The binder covers a patch of the murein hydrolase activator EnvC family protein from Pseudomonadota, where strands rich in hydrophobic side chains meet loops bearing charged and polar ones. It is a nanobody, and both chains are numbered sequentially, without an antibody numbering scheme. All structures and binding effects described here are computed, not measured.

Target sequence: DDARTKWDGVMISSSAGSQVHAVHGGRVVFADWLRGAGLLVILDHGNGFLSLYGHNQTLLKSAGDVVKAGESISTVGNSGGQDTPALYFAIRQQGHPSDPAQWCRAQG

Starting binder, the initial lead: EVKLVESGGGLVQPGGSLRLSCAASGSLSIFLVIGWYRQTPGKQRDLVADINYLGTTNYGDSVKGRFTISRDNTKNTVYLQMNSLKPEDTAVYYCYGRTWIDGEYWGQGTQVTVSS

Predicted starting complex, target first:
């Protein structure tokens, strides 16, 4: 198994319906269902950085929307076959995984 | 669940041109990167060209300046314009897409033959 799989993303436990907030300002480049991720929002923050928010219950934004850091973009769910409500969260640089915990701490 | 279907292959003389099309059965928006690989018998699939969600293109060294990749999001189709074709471009050309979560999709391939 590839050790990089551990850095692909994290699951953040939360109540279903809790609001999910953008970790940084950006533009929504994807907001739809995707096999393997359920309802998924992806933000492009510039400079090759993307953030992914998966397994949502509902999406509050659409592709093309501009968001600010901290703006609500979706609600926590278990879409795509999760047993327990949780947010899938990942950071990508030029399409490669980064450590999402570093981004979360920078926001908060 | 998304299928990629290539078309436009065929027989062409050296110096000629072909345009390949890759039609997706769903939205191209699911792909972080989509493009073309080619394979000759007994060899690995080699990158020909790809295009990412920002429109940034990438080409294999042997095709730079001769091939152009583009996409039409309204038609969910990716194109490869192949100019100045050479016999060494003879191969099966495969459409390839990689999603935001690294899901991979391959087309069935279309034969391009460059011969007099």
């Amino acid at each position: 198994d590839d050790a990089r799989t551990k850095w692909d993303g994290v699951m953040i436990s939360s109540s279903a319906g809790s609001q999910v907030h953008a970790v940084h300002g950006g533009r929504v480049v994807f907001a739809d269902w995707l096999r393997g991720a359920g309802l998924l929002v992806i933000l492009d923050h510039g400079n090759g950085f993307l953030s992914l928010y998966g397994h949502n219950q509902t999406l509050l934004k659409s592709a093309g929307d501009v968001v600010k850091a901290g703006e609500s973009i979706s609600t926590v769910g278990n879409s795509g076959g999760q047993d327990t409500p949780a947010l899938y969260f990942a950071i990508r640089q030029q399409g490669h995984p980064s450590d999402p915990a570093q981004w979360c701490r920078a926001q908060g | 669940e998304v299928k990629l279907v290539e078309s436009g292959g065929g027989l062409v003389q050296p110096g000629g041109s072909l345009r390949l099309s890759c039609a997706a059965s769903g939205s191209l928006s699911i792909f972080l990167v989509i493009g073309w690989y080619r394979q000759t018998p007994g060899k690995q699939r080699d990158l020909v060209a790809d295009i990412n969600y920002l429109g940034t293109t990438n080409y294999g060294d042997s095709v730079k300046g001769r091939f152009t990749i583009s996409r039409d999001n309204t038609k969910n189709t990716v194109y490869l314009q192949m100019n100045s074709l050479k016999p060494e471009d003879t191969a099966v050309y495969y459409c390839y897409g990689r999603t935001w979560i690294d899901g991979e999709y391959w087309g069935q391939g279309t034969q391009v033959t460059v011969s007099s």

## Step 1: position 53

Q: What does Y53→P do in the binder's CDR2?

A: It is predicted to impair binding severely. Y53 rests against target V29, D44 and L50 and hydrogen-bonds to that aspartate. Proline lacks the aromatic ring and hydroxyl, and no reliable complex emerges.

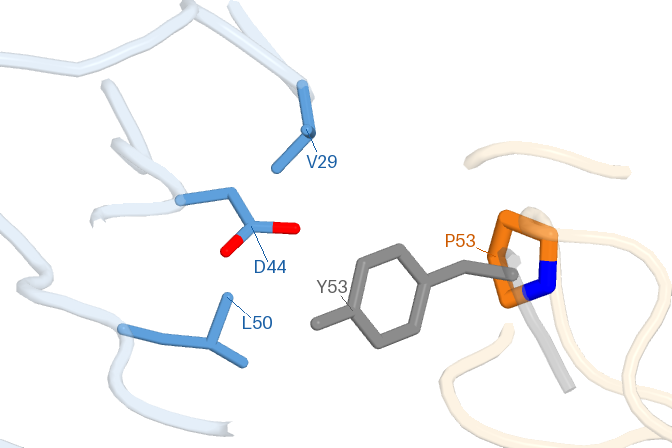
Y53→P is overlaid on the earlier pose, with the old side chain gray, the new orange, and target V29, D44 and L50 blue. Here and below, any dashes link polar atoms that lie close in one sampled model; only those that persist from model to model count as bonds in the text.

## Step 2: position 32

Q: How does L32→R in CDR1 fare?

A: It is predicted to be tolerated, without gain, so the current lead stays. Leucine grazes target L50 and arginine grazes target G95, suggesting that neither contributes much.

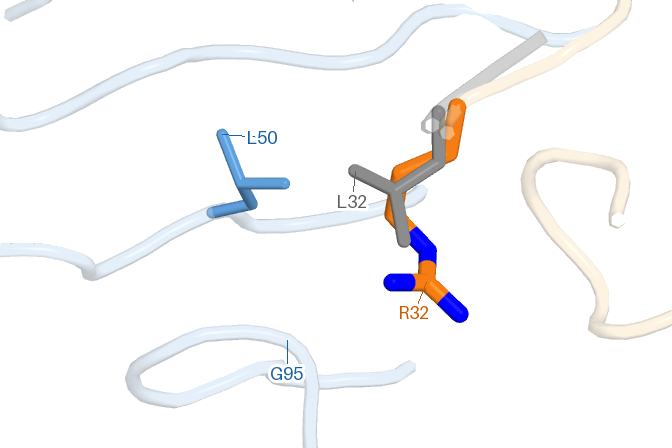
L32→R is shown with target L50 and G95.

## Step 3: positions 29 and 103

Q: What follows from S29→H/G103→Y, in CDR1 and CDR3?

A: Predicted affinity increases, and this becomes the current lead. H29 touches target F30 less than serine does, while Y103 lies against target R35, where glycine has no lasting contact. Aromatic packing on arginine plausibly helps, but neither mutation is tested alone.

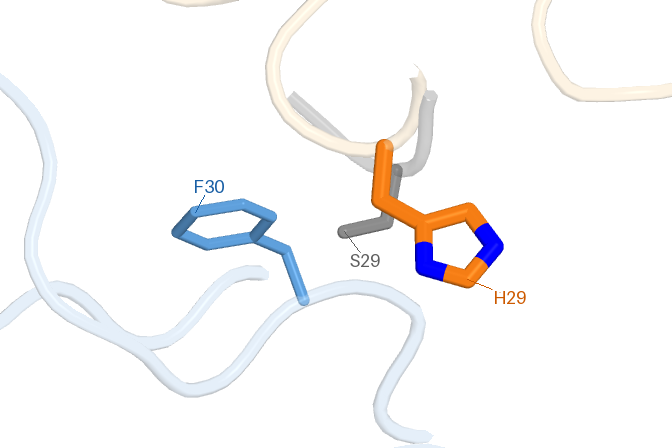
S29→H is shown beside target F30.

## Step 4: positions 102 and 105

Q: What does D102→G/Y105→R do in CDR3?

A: It is computed to be highly unfavorable. In the current lead, D102 forms a salt bridge with target R92 and Y105 brushes target R35. The variant cannot be placed reliably, perhaps partly because it grows more positive near two arginines.

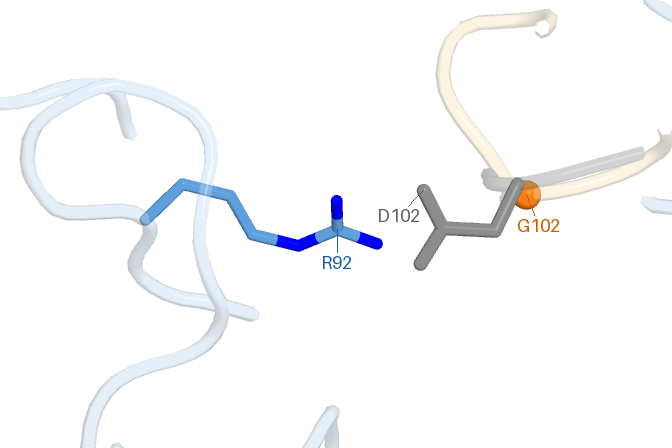
D102→G is overlaid on the earlier pose near target R92.

## Step 5: positions 32 and 98

Q: How does L32→F/R98→P affect binding?

A: Predicted affinity decreases sharply, with no dependable pose. L32 only skims target G95, and R98 in CDR3 has no stable partner, so contacts do not explain this. Proline may distort the loop.

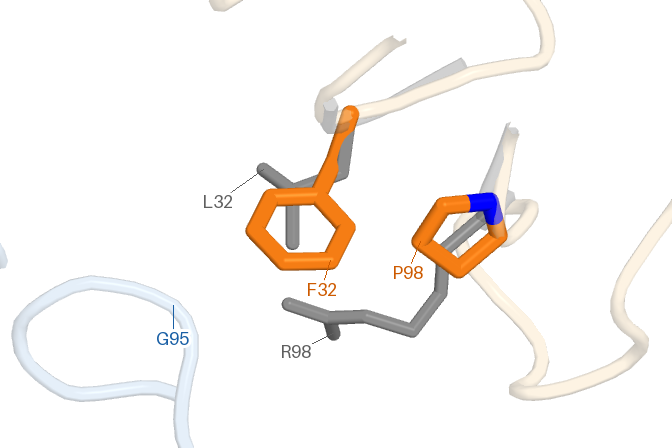
L32→F/R98→P is overlaid on the earlier pose near target G95.

## Step 6: position 105

Q: What about Y105→L alone?

A: The variant is expected to be a weaker binder. Leucine loses tyrosine's light touch on target R35, though so slight a contact may not be the whole explanation.

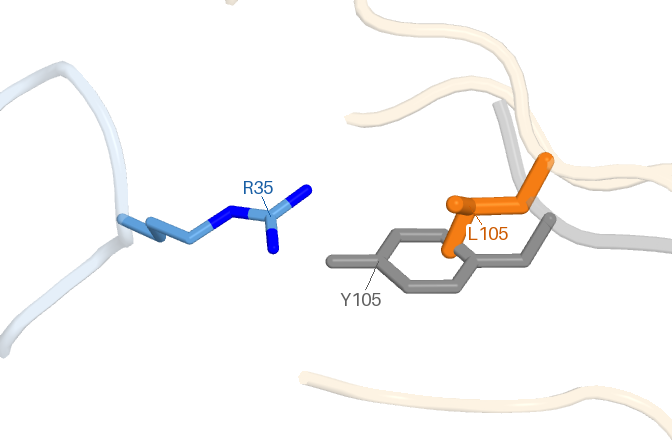
Y105→L is shown with target R35.

## Step 7: positions 32 and 53

Q: What comes of L32→F/Y53→N?

A: It is predicted to be damaging. F32 gains packing and a backbone hydrogen bond with target Q94, but the shorter N53 loses the bond to target D44 and only grazes target L50 and Q94. The binder shifts, drawing its W100 off target V29, F30 and L34. The losses apparently outweigh the gains.

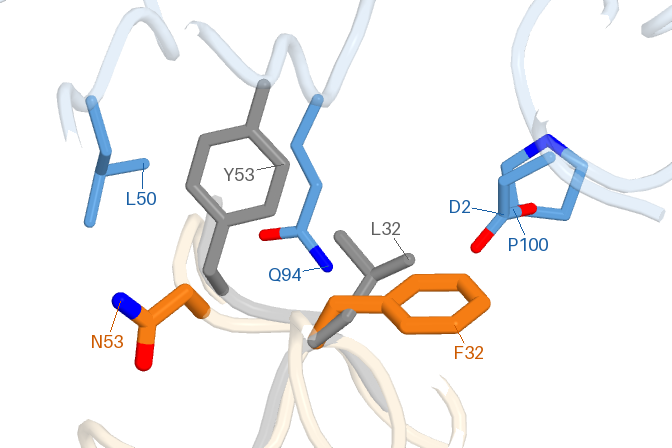
L32→F/Y53→N is shown near target L50 and Q94, with the old binder overlaid on the new pose.

## Step 8: positions 30 and 100

Q: How does I30→V/W100→R, in CDR1 and CDR3, fare?

A: It is predicted to impair binding greatly, leaving no credible pose. I30 and W100 both cover target F30 and L34; W100 also meets target V29, I42 and L50 and makes a backbone hydrogen bond with target R92. Charged arginine probably suits this greasy surface poorly.

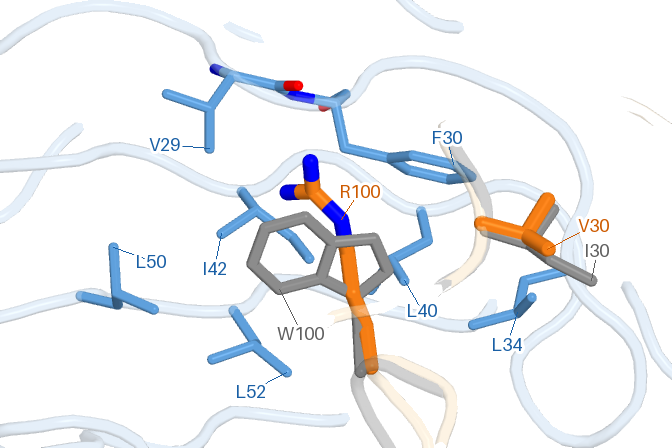
I30→V/W100→R is overlaid on the earlier pose near target F30, L34, I42 and L50.

## Step 9: positions 53 and 100

Q: What is the effect of Y53→V/W100→V?

A: It is computed to be very unfavorable, and the binder's placement becomes uncertain. Valine is hydrophobic, but cannot copy Y53's hydrogen bond to target D44 and is probably too small to fill W100's place.

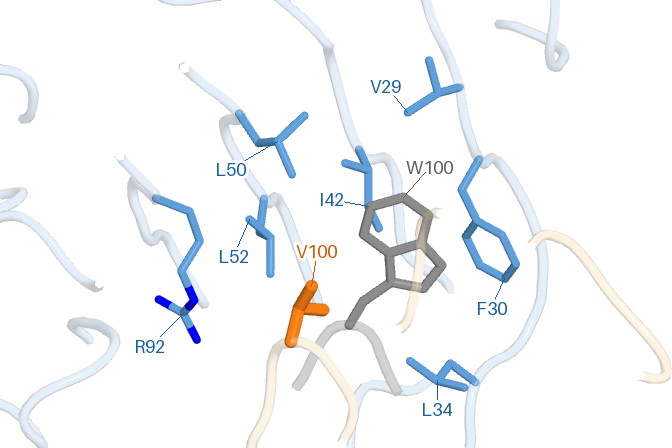
W100→V is shown with target V29, F30, L34, I42 and L50.

## Step 10: position 54

Q: What does L54→W do in CDR2?

A: It is predicted to improve binding and joins the current lead. Leucine hardly reaches target D44, whereas tryptophan spreads across target G48, L50, Q93 and Q94, probably burying more surface. The binder repositions: its H29 hydrogen-bonds to the backbone of target V29, while its W100 leaves target V29, F30 and L34.

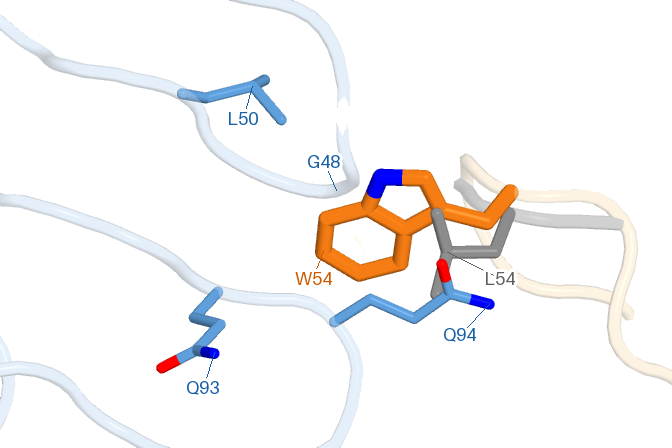
L54→W is shown near target G48, L50, Q93 and Q94, with the old binder overlaid on the new pose.

## Step 11: positions 53 and 103

Q: What follows from Y53→L/Y103→R?

A: Predicted affinity decreases steeply, and no trustworthy complex results. Leucine cannot hydrogen-bond to target D44, and arginine replaces a ring lying on target R35 and G36, possibly adding repulsion. Either could be responsible.

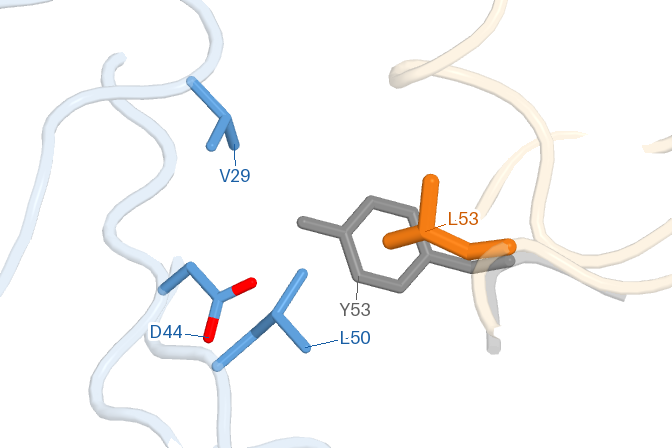
Y53→L is overlaid on the earlier pose near target V29, D44 and L50.

## Step 12: positions 27 and 105

Q: How does S27→H/Y105→I fare?

A: It is predicted to be very damaging. Binder position 27, in CDR1, loses its packing against target F30, and position 105 its faint contact with target R35. Binder Y103 gains a hydrogen bond to that arginine but leaves target G36. These modest changes do not fully explain the drop.

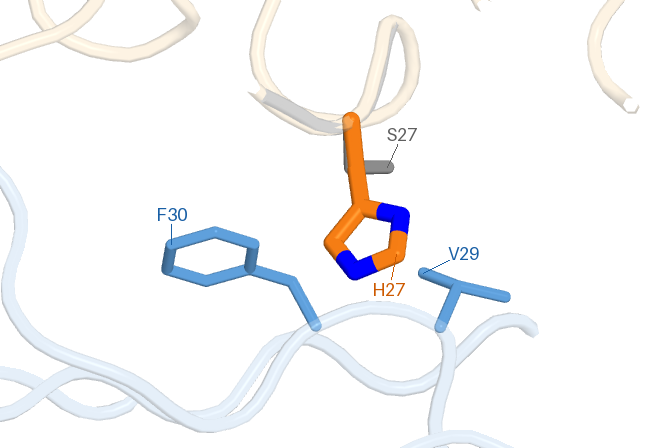
S27→H is shown with target V29 and F30.

## Step 13: positions 29 and 102

Q: What comes of H29→K/D102→E?

A: The variant is expected to be a much weaker binder. D102 now sits near the like-charged target D8, whereas E102 forms a salt bridge with target R92. However, K29 loses the bond to target V29, the pose shifts, and binder Y53 releases target D44 and L50. The salt bridge apparently cannot compensate.

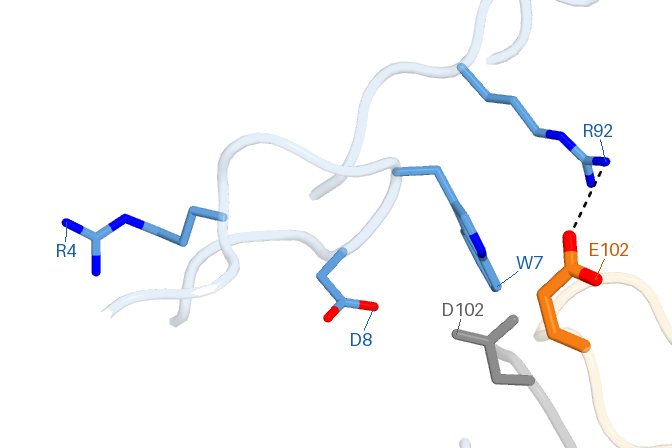
D102→E is shown with target W7, D8 and R92.

## Step 14: positions 54 and 99

Q: What does W54→L/T99→D do?

A: It is computed to be unfavorable. D99 in CDR3 engages target L34 more than threonine does, but L54 gives up target G48, L50, Q93 and Q94, and the pose shifts. Step 10 suggests that losing tryptophan contributes.

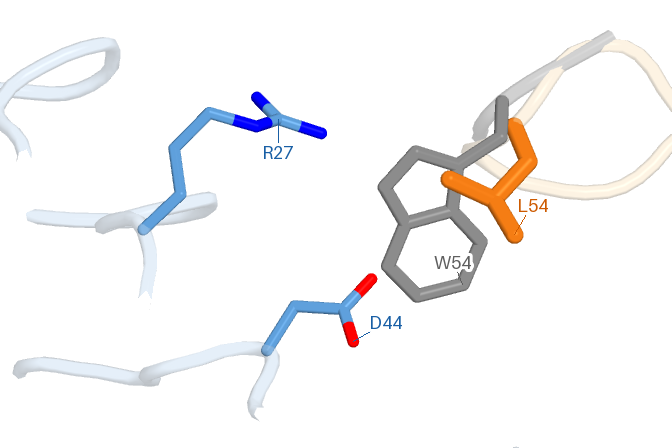
W54→L is shown near target R27 and D44, with the old binder overlaid on the new pose.

## Step 15: position 53

Q: How does Y53→F affect binding?

A: Predicted affinity decreases greatly. Phenylalanine still rests on target L50 but loses both packing and the hydrogen bond with target D44. Only a hydroxyl is removed, which points to that bond as an anchor.

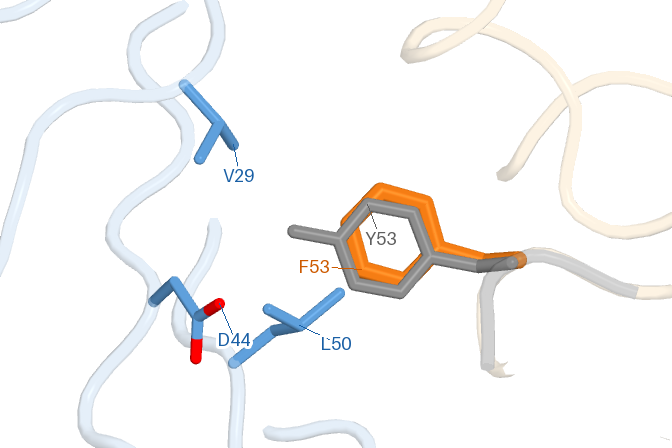
Y53→F is shown with target V29, D44 and L50.

## Step 16: positions 29 and 104

Q: What about H29→S/E104→P?

A: It is predicted to impair binding. Serine keeps the hydrogen bond to the backbone of target V29 but loses histidine's packing there. Neither residue at 104 holds a target contact, although proline might reshape CDR3.

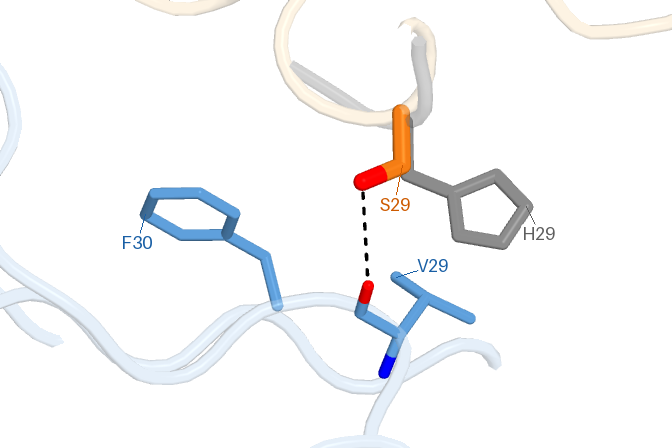
H29→S is shown with target V29 and F30.

## Step 17: positions 53 and 105

Q: What follows from Y53→E/Y105→F?

A: It is predicted to be severely damaging, with no convincing pose. Glutamate would put negative charge beside target D44 and remove the ring from target L50. The other mutation alters a residue that merely brushes target R35.

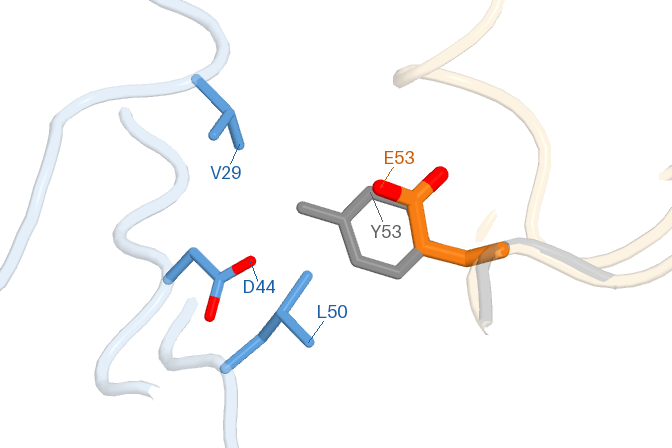
Y53→E is overlaid on the earlier pose near target V29, D44 and L50.

## Step 18: positions 53 and 105

Q: How does Y53→V/Y105→F fare?

A: It is computed to be strongly unfavorable, and the pose is again unresolved. Valine adds no charge but offers target D44 no hydrogen bond. Losing Y53 is the likelier cause, though F105 is not tested separately.

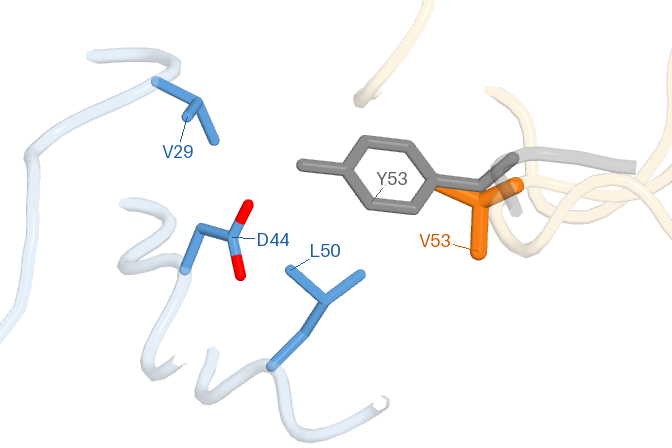
Y53→V is shown with target V29, D44 and L50.

## Step 19: positions 102 and 104

Q: What does D102→Y/E104→D do?

A: It is predicted to be advantageous and becomes the current lead. Y102 replaces a negative charge near target D8 with a hydrogen bond to it, and lies against target W7 and D8. Binder I101 and Y103 also gain contact with target W7. Position 104 still has no stable partner, so Y102 is the likelier, though unproven, contributor.

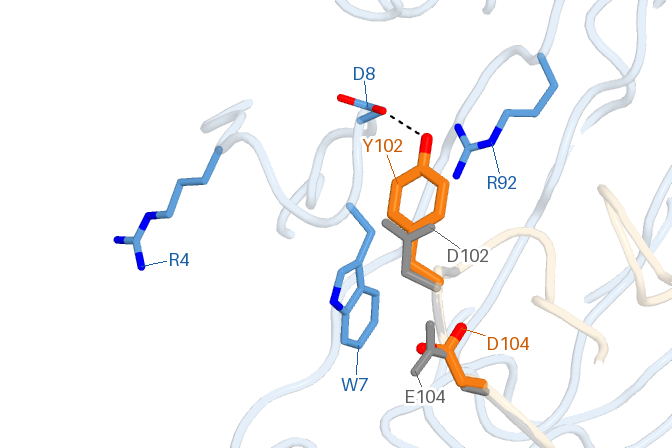
D102→Y/E104→D is shown with target R4, W7, D8 and R92.

## What the predictions favor

The best design carries S29→H/L54→W/D102→Y/G103→Y/E104→D. Its interface is modelled with confidence, and it is expected to be a much stronger binder than the starting design.

Final sequence: EVKLVESGGGLVQPGGSLRLSCAASGSLHIFLVIGWYRQTPGKQRDLVADINYWGTTNYGDSVKGRFTISRDNTKNTVYLQMNSLKPEDTAVYYCYGRTWIYYDYWGQGTQVTVSS

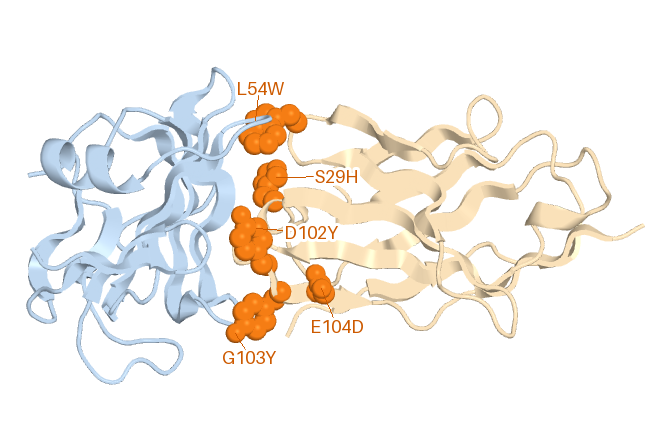
The final complex shows the target in pale blue and the binder in pale orange, with mutated side chains as orange spheres.

The predictions favor aromatic side chains that combine broad packing with well-placed hydrogen bonds. In CDR2, tyrosine at 53 links target D44 and L50, and tryptophan at 54 covers target G48, L50, Q93 and Q94. In CDR3, bulky W100 meets target L50, L52 and R92, while hydrophobic I101 and tyrosines at 102 and 103 gather around target W7. In CDR1, H29 engages target V29, and small S27 and hydrophobic I30 rest on target F30.

The predictions argue against replacing Y53, even with phenylalanine, or exchanging Y105 for leucine. Paired mutations suggest, less firmly, avoiding small or charged residues at 100, new loop prolines, and charges placed beside like charges on target D8, R35 or D44.